# Substitutions in a nanobody against a MIP18 family-like domain

The target, a MIP18 family-like domain-containing protein: MAEEIQLIDALKQVIDPELMVNIVDLGLVYDIAQEEEGVVQVQMTLTSPACPAGPQIISQAKMALEGVEDVNEAKIELVMSPPWSPERMTDDARDQLGIF

The starting nanobody: QVQLVESGGGLVQAGGSLRLSCAASGITSSINLNGWYRQAPGKERELVAGIKVRGGNTYYADSVKGRFTISRDNAKNTVYLQMNSLKPEDTAVYYCAALIVSRPIEYYWGQGTQVTVSS

Here is the predicted structure of the unmutated complex.
């Protein structure tokens, strides 16, 4: 099984192209679970149900996780509950967007 | 409310240039990011370029890097897309967008301007 920190670091490589901030610092990753045979399940959300970049973000998250040693398959589940809010962002993400 | 009006689209030969403008009006002080999106017939709307209002950082889709430049005139609340070395594949309706960070992220769209690149 991969270390959870390796999975988180991989997901930090995925940038939301509309906000230009990585998906971990945006607070989009809700849960990471590892199954047998190197299968990783991720629950994540989008900053809006109408986000046009959603498919790109999901594809990049899957690719980034599948690049980690001991990960054979990544499954991204898009969840809309609880809804995303700006309070989920790290302080660094808030600074990057000019939100305090 | 934010209202966006695009202009500058048209017909141009491959290799040519166009400059799109997007004028914002209404309550514009809340805008955190601007973007240009495009939608070709039968395709999904895609992000072409984005710019942060604060700091001015930019994003470009791989397909337009080196050819397109987004910029913003803060005094005029106007966003531009300079499109150089145009290709037939760039043919689409171009939409400007304003994004406001809230719950959820709010998108404001213009009505779109047609860009047609002939070979």
């Amino acid at each position: 099984m991969a270390e959870e920190i390796q999975l988180i670091d991989a997901l930090k490589q995925v940038i939301d192209p509309e906000l230009m901030v990585n998906i971990v610092d945006l607070g989009l990753v809700y849960d990471i679970a590892q199954e047998e045979e190197g299968v990783v399940q991720v629950q994540m959300t989008l900053t809006s149900p109408a986000c046009p970049a959603g498919p790109q973000i999901i594809s990049q998250a899957k690719m980034a996780l599948e690049g980690v040693e001991d990960v054979n398959e990544a499954k991204i589940e898009l969840v809309m509950s609880p809804p995303w809010s700006p309070e989920r962002m790290t302080d660094d993400a808030r600074d990057q967007l000019g939100i305090f | 409310q934010v209202q966006l009006v695009e202009s500058g689209g048209g017909l141009v030969q491959a290799g040519g240039s166009l400059r799109l403008s997007c004028a914002a009006s209404g309550i514009t002080s809340s805008i955190n990011l601007n973007g240009w999106y495009r939608q070709a017939p039968g395709k999904e709307r895609e992000l072409v370029a984005g710019i942060k209002v604060r700091g001015g950082n930019t994003y470009y889709a791989d397909s337009v890097k080196g050819r397109f430049t987004i910029s913003r005139d803060n005094a005029k609340n106007t966003v531009y897309l300079q499109m150089n070395s145009l290709k037939p594949e760039d043919t689409a309706v171009y939409y400007c967008a304003a994004l406001i960070v809230s719950r959820p992220i709010e998108y404001y769209w213009g009505q779109g301007t047609q860009v047609t690149v002939s070979s």

The site is made mostly of target loops: P17 to M20, including the acidic E18; T47 to P52; and the partly helical stretches W84 to M89 and D95 to I99. The nanobody meets it with three binding loops (CDR1 to CDR3) and part of its framework. Numbering is sequential along each chain and follows no antibody scheme.

All structures and binding effects here are computed, and would need experiments to confirm them. Each round modifies the best design so far, called the parent.

## Round 1: Y59L, R103K, Y107R

Q: What happens when CDR2 takes Y59L and CDR3 takes R103K and Y107R?

A: Predicted binding is about the same, and the parent stays. R107 forms a salt bridge with target E18 in place of tyrosine's hydrogen bond, but gives up packing against target C51 and P52. K103 loses the salt bridge to target E87, and L59 loses target P17. Gains and losses may cancel.

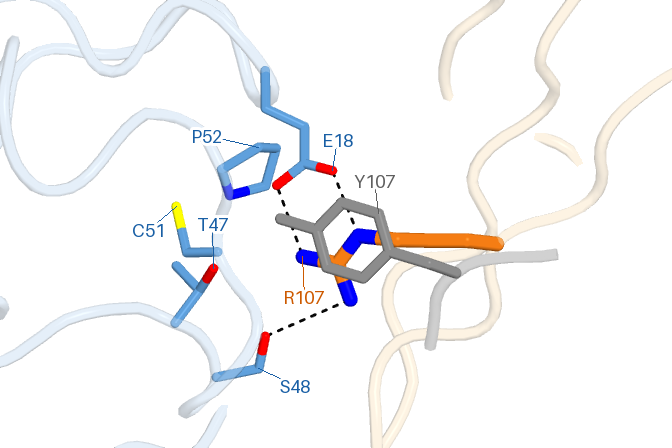
Y107R near target E18, C51 and P52, with the old side chain gray, the new one orange and target residues blue. These views use one predicted model apiece and draw its polar contacts as dashes; the discussion ignores those that don't recur across predictions.

## Round 2: G50S, Y107E

Q: How does the nanobody fare with G50S in CDR2 and Y107E in CDR3?

A: It is predicted to bind far more weakly, with no reliable placement on the target. The parent's Y107 hydrogen-bonds to target E18, which a glutamate could repel. G50 only grazes target M20, and serine's share of the loss is unknown.

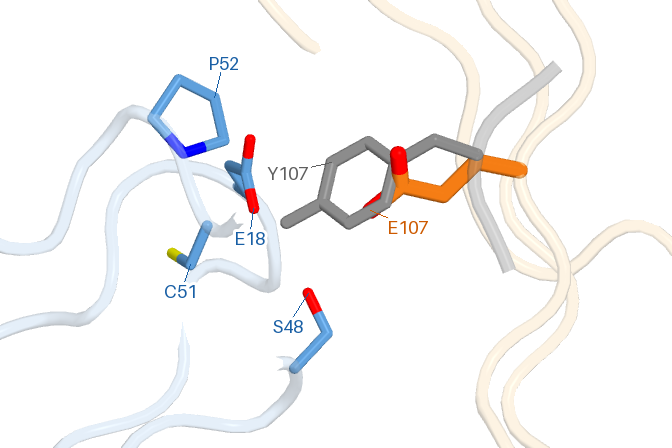
Y107E beside target E18, C51 and P52.

## Round 3: V101L, Y107S

Q: What follows from V101L and Y107S, both in CDR3?

A: Much weaker binding is predicted, and the bound arrangement is uncertain. In the parent, V101 rests against target P86 and I99, while Y107 spans target E18, C51 and P52. Leucine keeps valine's hydrophobic character, but serine is probably too small to replace the ring.

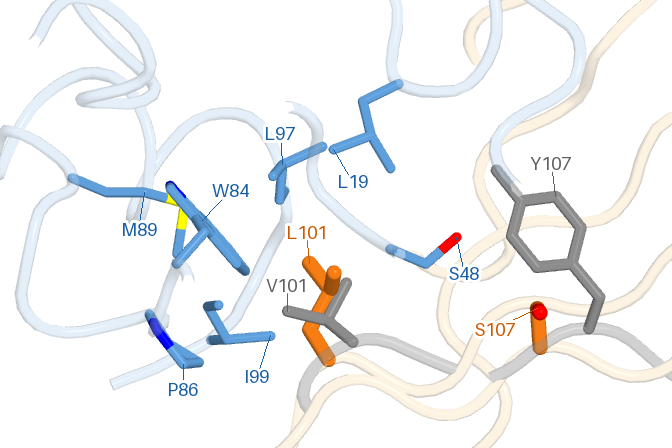
V101L and Y107S with target S48, P86 and I99.

## Round 4: R54K, V101I

Q: Do the conservative substitutions R54K in CDR2 and V101I in CDR3 matter?

A: Yes, this variant is predicted to bind more tightly and becomes the parent. K54 keeps the contact with target G98 and adds a salt bridge to target D95, plus a hydrogen bond to its backbone. I101, one carbon larger, reaches target L97 as well as P86 and I99, plausibly filling that hydrophobic patch better. Either substitution could supply the gain.

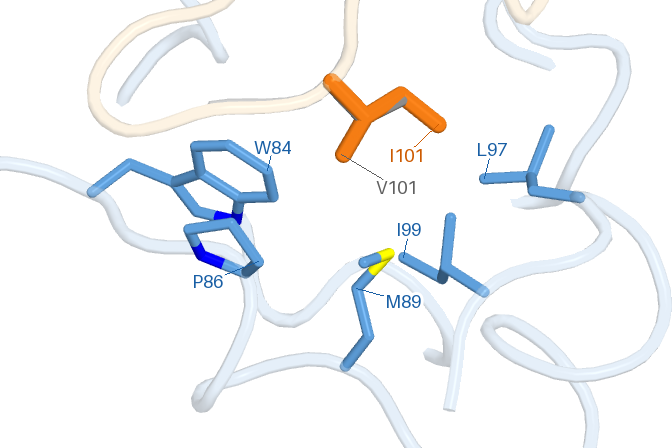
V101I among target P86, L97 and I99.

## Round 5: Y59S, I101T, Y107G

Q: What if CDR2 receives Y59S while CDR3 receives I101T and Y107G?

A: The design is expected to bind far more weakly and cannot be placed with confidence. All three side chains shrink, probably removing surface that covered target P17 and M20 (Y59), the patch around target L97 (I101), and target E18, C51 and P52 (Y107).

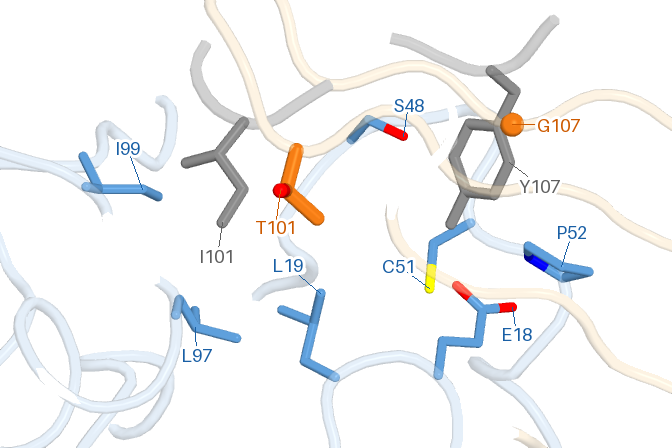
I101T and Y107G with target E18, P52, L97 and I99.

## Round 6: L33F, Y59R

Q: How do L33F in CDR1 and Y59R in CDR2 compare with the parent?

A: Predicted binding is far weaker. F33 touches target L19 and L97, as leucine did, while R59 keeps target M20 but loses P17. New contacts even appear elsewhere, including a hydrogen bond from binder K52 to the backbone of target Q96. The contacts do not explain so large a drop.

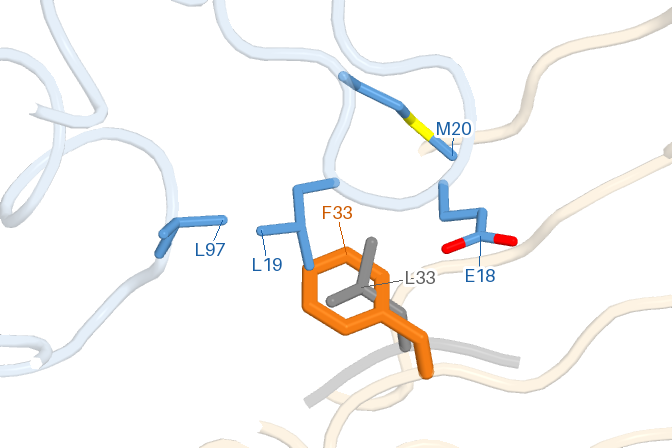
L33F beside target L19, M20 and L97.

## Round 7: N32F, I51F, R103K

Q: What comes of one substitution per loop, N32F, I51F and R103K?

A: The model has this variant binding much more weakly, with no dependable pose. In the parent, N32 brushes target L97 and I99, I51 brushes target M20, and R103 pairs with target E87. The bulky rings might disturb the nanobody's own loops, though no single cause is isolated.

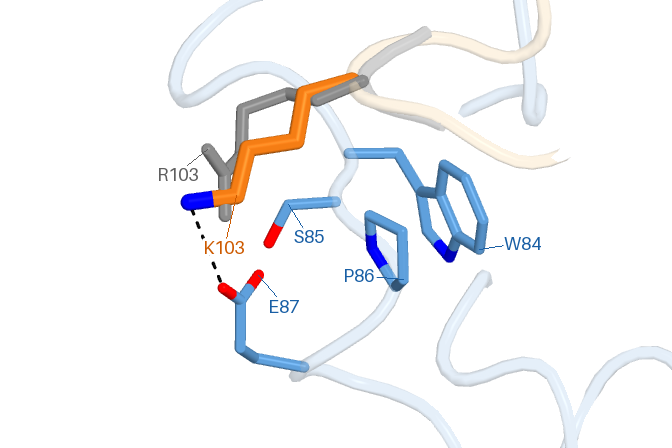
R103K near target S85, P86 and E87.

## Round 8: Y59N, I105V

Q: What is the effect of Y59N in CDR2 with I105V in CDR3?

A: Tighter binding is predicted, and both substitutions carry forward. N59 exchanges ring packing on target P17 for a hydrogen bond to its backbone, a job that suits an amide, and still touches target M20. V105 keeps the backbone pairing with target T47 and the packing on T47 and W84, adding a backbone hydrogen bond to target S48. Binder K52 also bonds to target Q96. These polar contacts may together explain the gain.

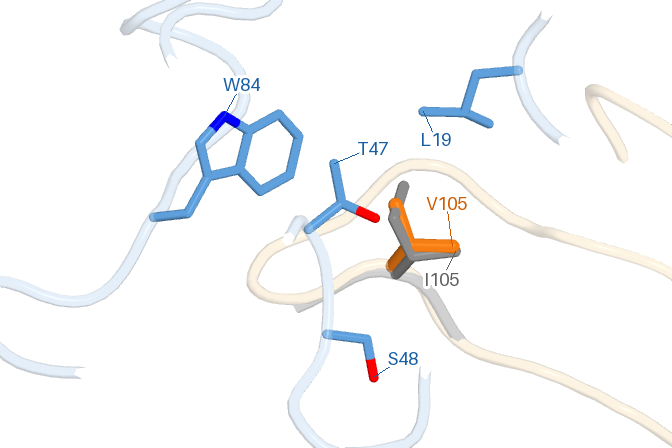
I105V beside target T47, S48 and W84.

## Round 9: L99V, S102G

Q: What does shortening two CDR3 side chains, L99V and S102G, do?

A: The variant is predicted to bind more weakly. Binder L99 lightly touches target E18 and L19, whereas valine reaches only L19. Position 102 skims target W84 and P86 either way. Such small differences explain little, though glycine may loosen the loop.

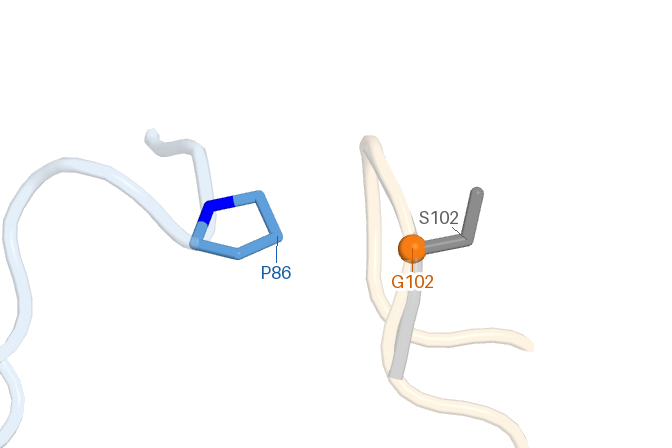
S102G near target P86.

## Round 10: N32W, G50L

Q: How does the design respond to N32W in CDR1 and G50L in CDR2?

A: Computed binding weakens sharply, and no convincing complex emerges. In the current parent, N32 hydrogen-bonds to the backbone of target L97. Tryptophan probably forfeits that bond, and leucine may not fit where glycine sat near target M20.

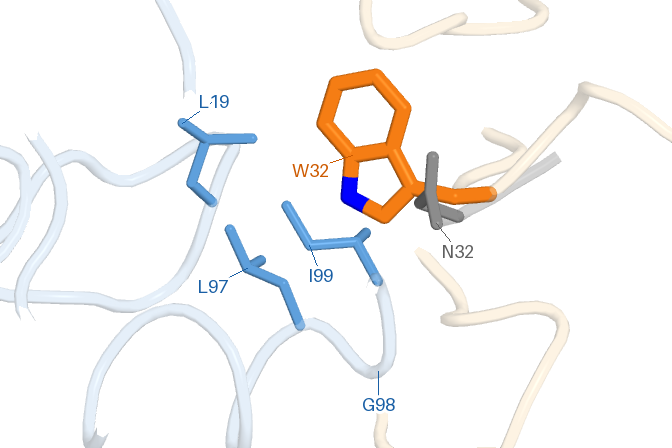
N32W beside target L97, G98 and I99.

## Round 11: N32R, N59D

Q: What about adding charges, with N32R in CDR1 and N59D in CDR2?

A: This design is predicted to bind far more weakly, its position unresolved. Both asparagines hydrogen-bond to the target backbone, N32 at L97 and N59 at P17. Aspartate lacks the amide's hydrogen-bond donor and arginine is much longer, so both bonds may be lost.

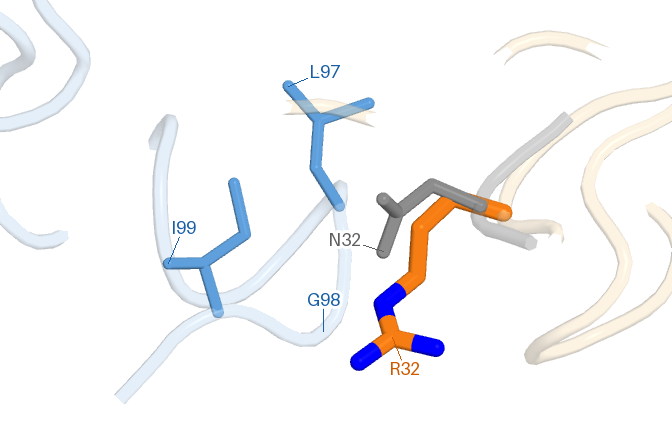
N32R near target L97, G98 and I99.

## Round 12: L99Y, I101V, R103L

Q: Where do L99Y, I101V and R103L, all in CDR3, leave the design?

A: It is expected to bind much more weakly, and its pose is unreliable. Leucine cannot make R103's salt bridge to target E87, valine may lose I101's reach to target L97, and tyrosine could crowd the space near target E18 and L19.

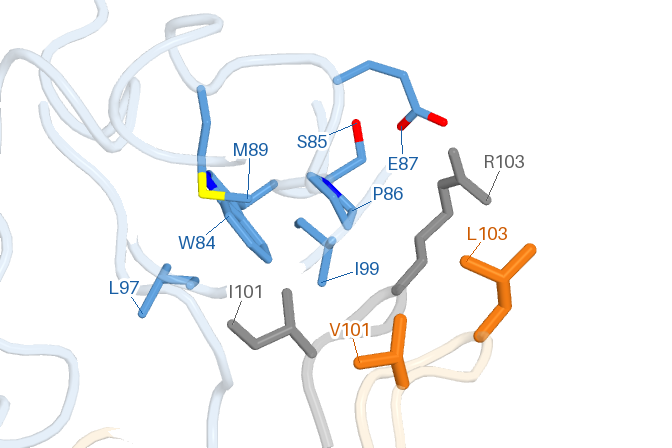
R103L and I101V laid onto the parent's pose, near target P86, E87 and L97.

## Round 13: K54R, R103E

Q: What happens when K54R restores arginine in CDR2 and R103E reverses a charge in CDR3?

A: Predicted binding hardly changes, so the parent is kept. R54 retains the salt bridge to target D95 and gains contact with target F100, but loses the backbone hydrogen bond. E103 still touches target S85 without pairing with E87. That bridge appears dispensable, unless R54 compensates.

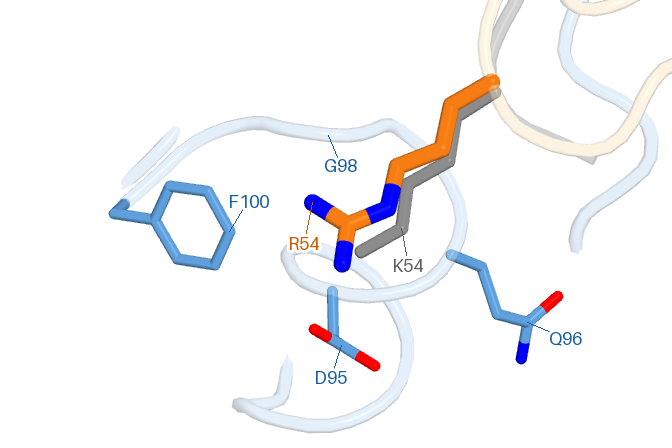
K54R beside target D95, G98 and F100.

## Round 14: R103Y, Y107L

Q: How does CDR3 take R103Y together with Y107L?

A: Far weaker binding is predicted, with no trustworthy bound structure. Leucine cannot reproduce Y107's hydrogen bond to target E18, nor tyrosine R103's salt bridge to target E87. Given round 13, the first loss seems the likelier cause, though bulk at 103 could also matter.

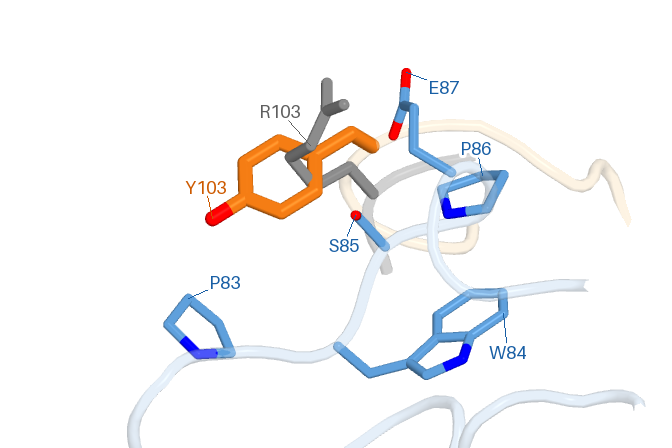
R103Y laid onto the parent's pose, near target S85, P86 and E87.

## Round 15: P104S, Y107V

Q: What results from the CDR3 pair P104S and Y107V?

A: The nanobody is predicted to bind more weakly. S104 loses proline's packing on target S48 and P49, and V107 holds none of tyrosine's contacts with target E18, C51 and P52. Binder Y37 also leaves target P52, and R103 leaves target S85 and E87, suggesting that the disturbance spreads.

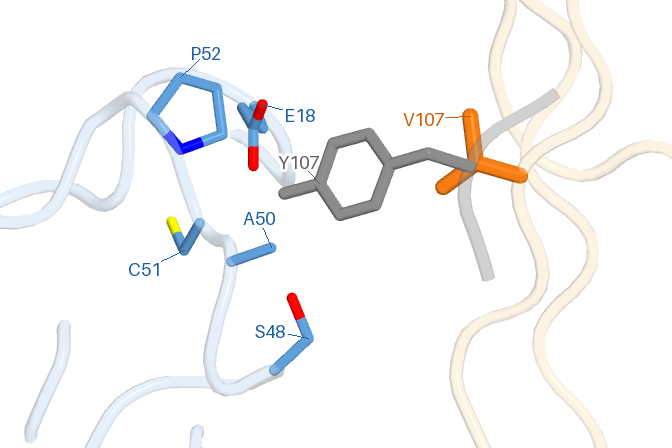
Y107V near target E18, C51 and P52.

## Round 16: N59W, Y107D

Q: How do N59W in CDR2 and Y107D in CDR3 fare?

A: Modelled binding is much weaker, and the placement is uncertain. Aspartate would bring a negative charge toward target E18, as glutamate would in round 2. Tryptophan probably sacrifices N59's hydrogen bond to the backbone of target P17.

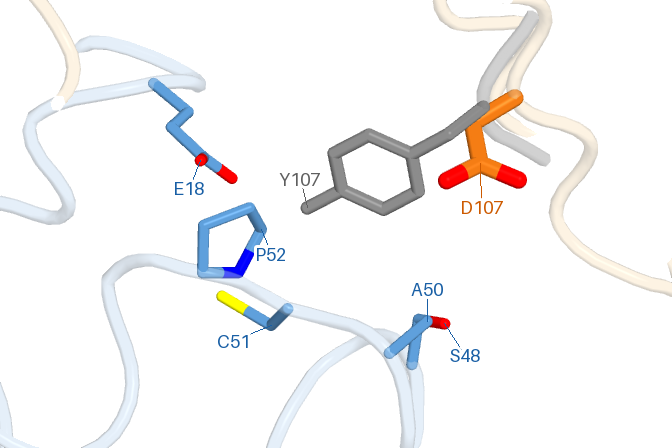
Y107D laid onto the parent's pose, near target E18, C51 and P52.

## Round 17: T28I, L33V, K52L

Q: What do T28I and L33V in CDR1 do alongside K52L in CDR2?

A: The combination is predicted to bind more tightly and becomes the parent. L52 loses lysine's hydrogen bond to target Q96 but still lies against target M20 and L97, hydrophobic neighbors that may prefer an uncharged partner. V33 gives up packing on target L19 and L97, only grazing E18 and L19, while binder L99 settles against target E18. Position 28 has no lasting target contact before or after. The credit cannot be divided among the three.

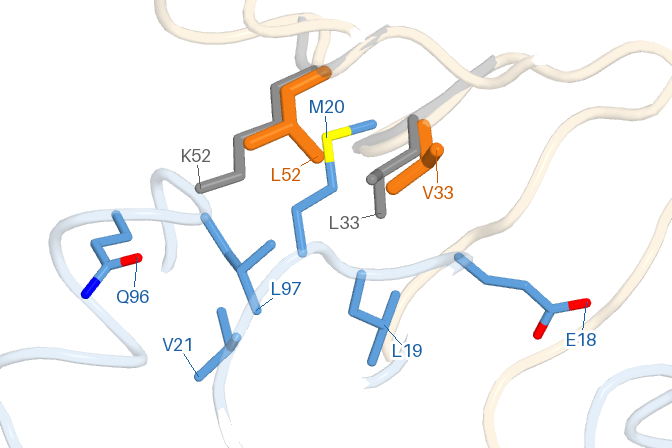
K52L and L33V among target L19, M20, Q96 and L97.

## Round 18: I101L, Y107R

Q: What changes when CDR3 takes I101L and Y107R?

A: Binding is predicted to be about equal, and the parent remains. R107 replaces the hydrogen bond to target E18 with a salt bridge and keeps target P52, though not C51. L101 holds target L19, L97 and I99 but loses P86. Binder P104's packing and V105's backbone bond to target T47 also disappear, losses the charge pair may offset.

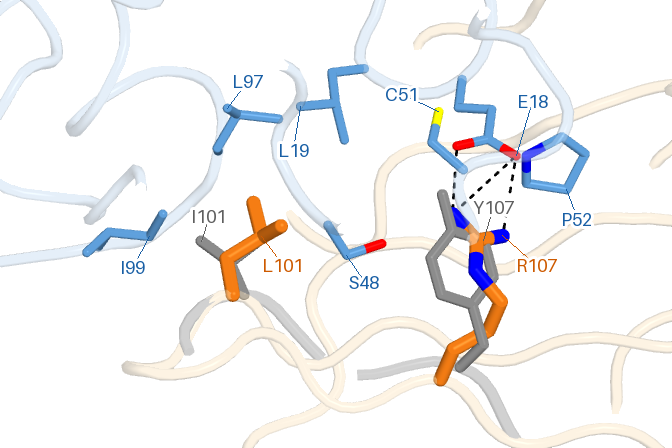
I101L and Y107R with target E18, P52, L97 and I99.

## Round 19: V33R, V105Y

Q: What happens with V33R in CDR1 and V105Y in CDR3?

A: The variant is predicted to bind far more weakly, without a credible pose. V105 sits against target T47 and W84, backbone paired with T47, so a tyrosine may lack room. Arginine at 33 would put a long, charged side chain near the hydrophobic target L19.

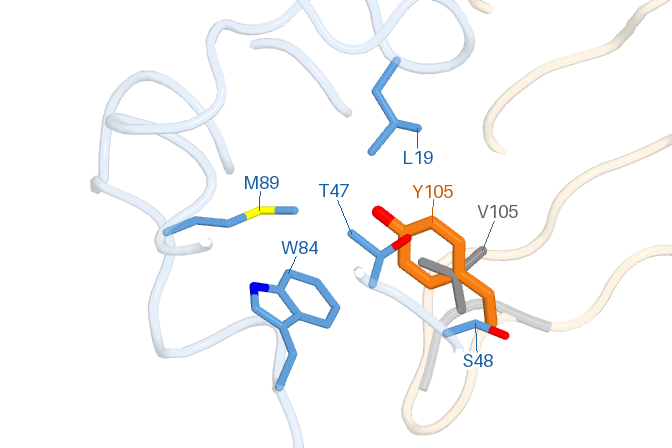
V105Y beside target T47, S48 and W84.

## The resulting design

The best design overall comes from round 17: QVQLVESGGGLVQAGGSLRLSCAASGIISSINVNGWYRQAPGKERELVAGILVKGGNTNYADSVKGRFTISRDNAKNTVYLQMNSLKPEDTAVYYCAALIISRPVEYYWGQGTQVTVSS

It carries T28I, L33V, K52L, R54K, Y59N, V101I and I105V. It is predicted to bind far more tightly than the starting nanobody, with a confidently modelled interface.

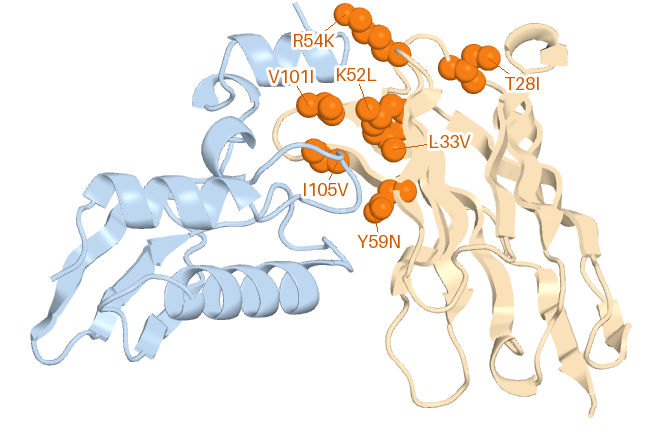
The whole final complex, with the target pale blue, the binder pale orange and side chains that differ from the start as orange spheres.

## What this target wants from a binder

Because substitutions always come in groups here, preferences at single positions are inferences. The predictions favor a long side chain at binder position 107 that can make a polar bond to target E18. Tyrosine does so while covering target C51 and P52, and arginine appears tolerated. The binder's framework supports this area, with Y37 and L47 on target E18, and Y37 and W109 on target P52.

They also favor medium-sized hydrophobic residues on the binder: L52 against target M20 and L97, I101 against target L19, P86, L97 and I99, P104 against target S48 and P49, and V105 against target T47 and W84. In CDR2, they favor a positive charge at 54 for target D95 and an amide at 59 for the backbone of target P17. The charge at binder 103 seems less important.

The predictions argue against acidic, small or purely aliphatic residues at binder 107, and against added bulk at 32, 33, 50 and 105. Every design carrying one of those changes is predicted to bind more weakly than its parent.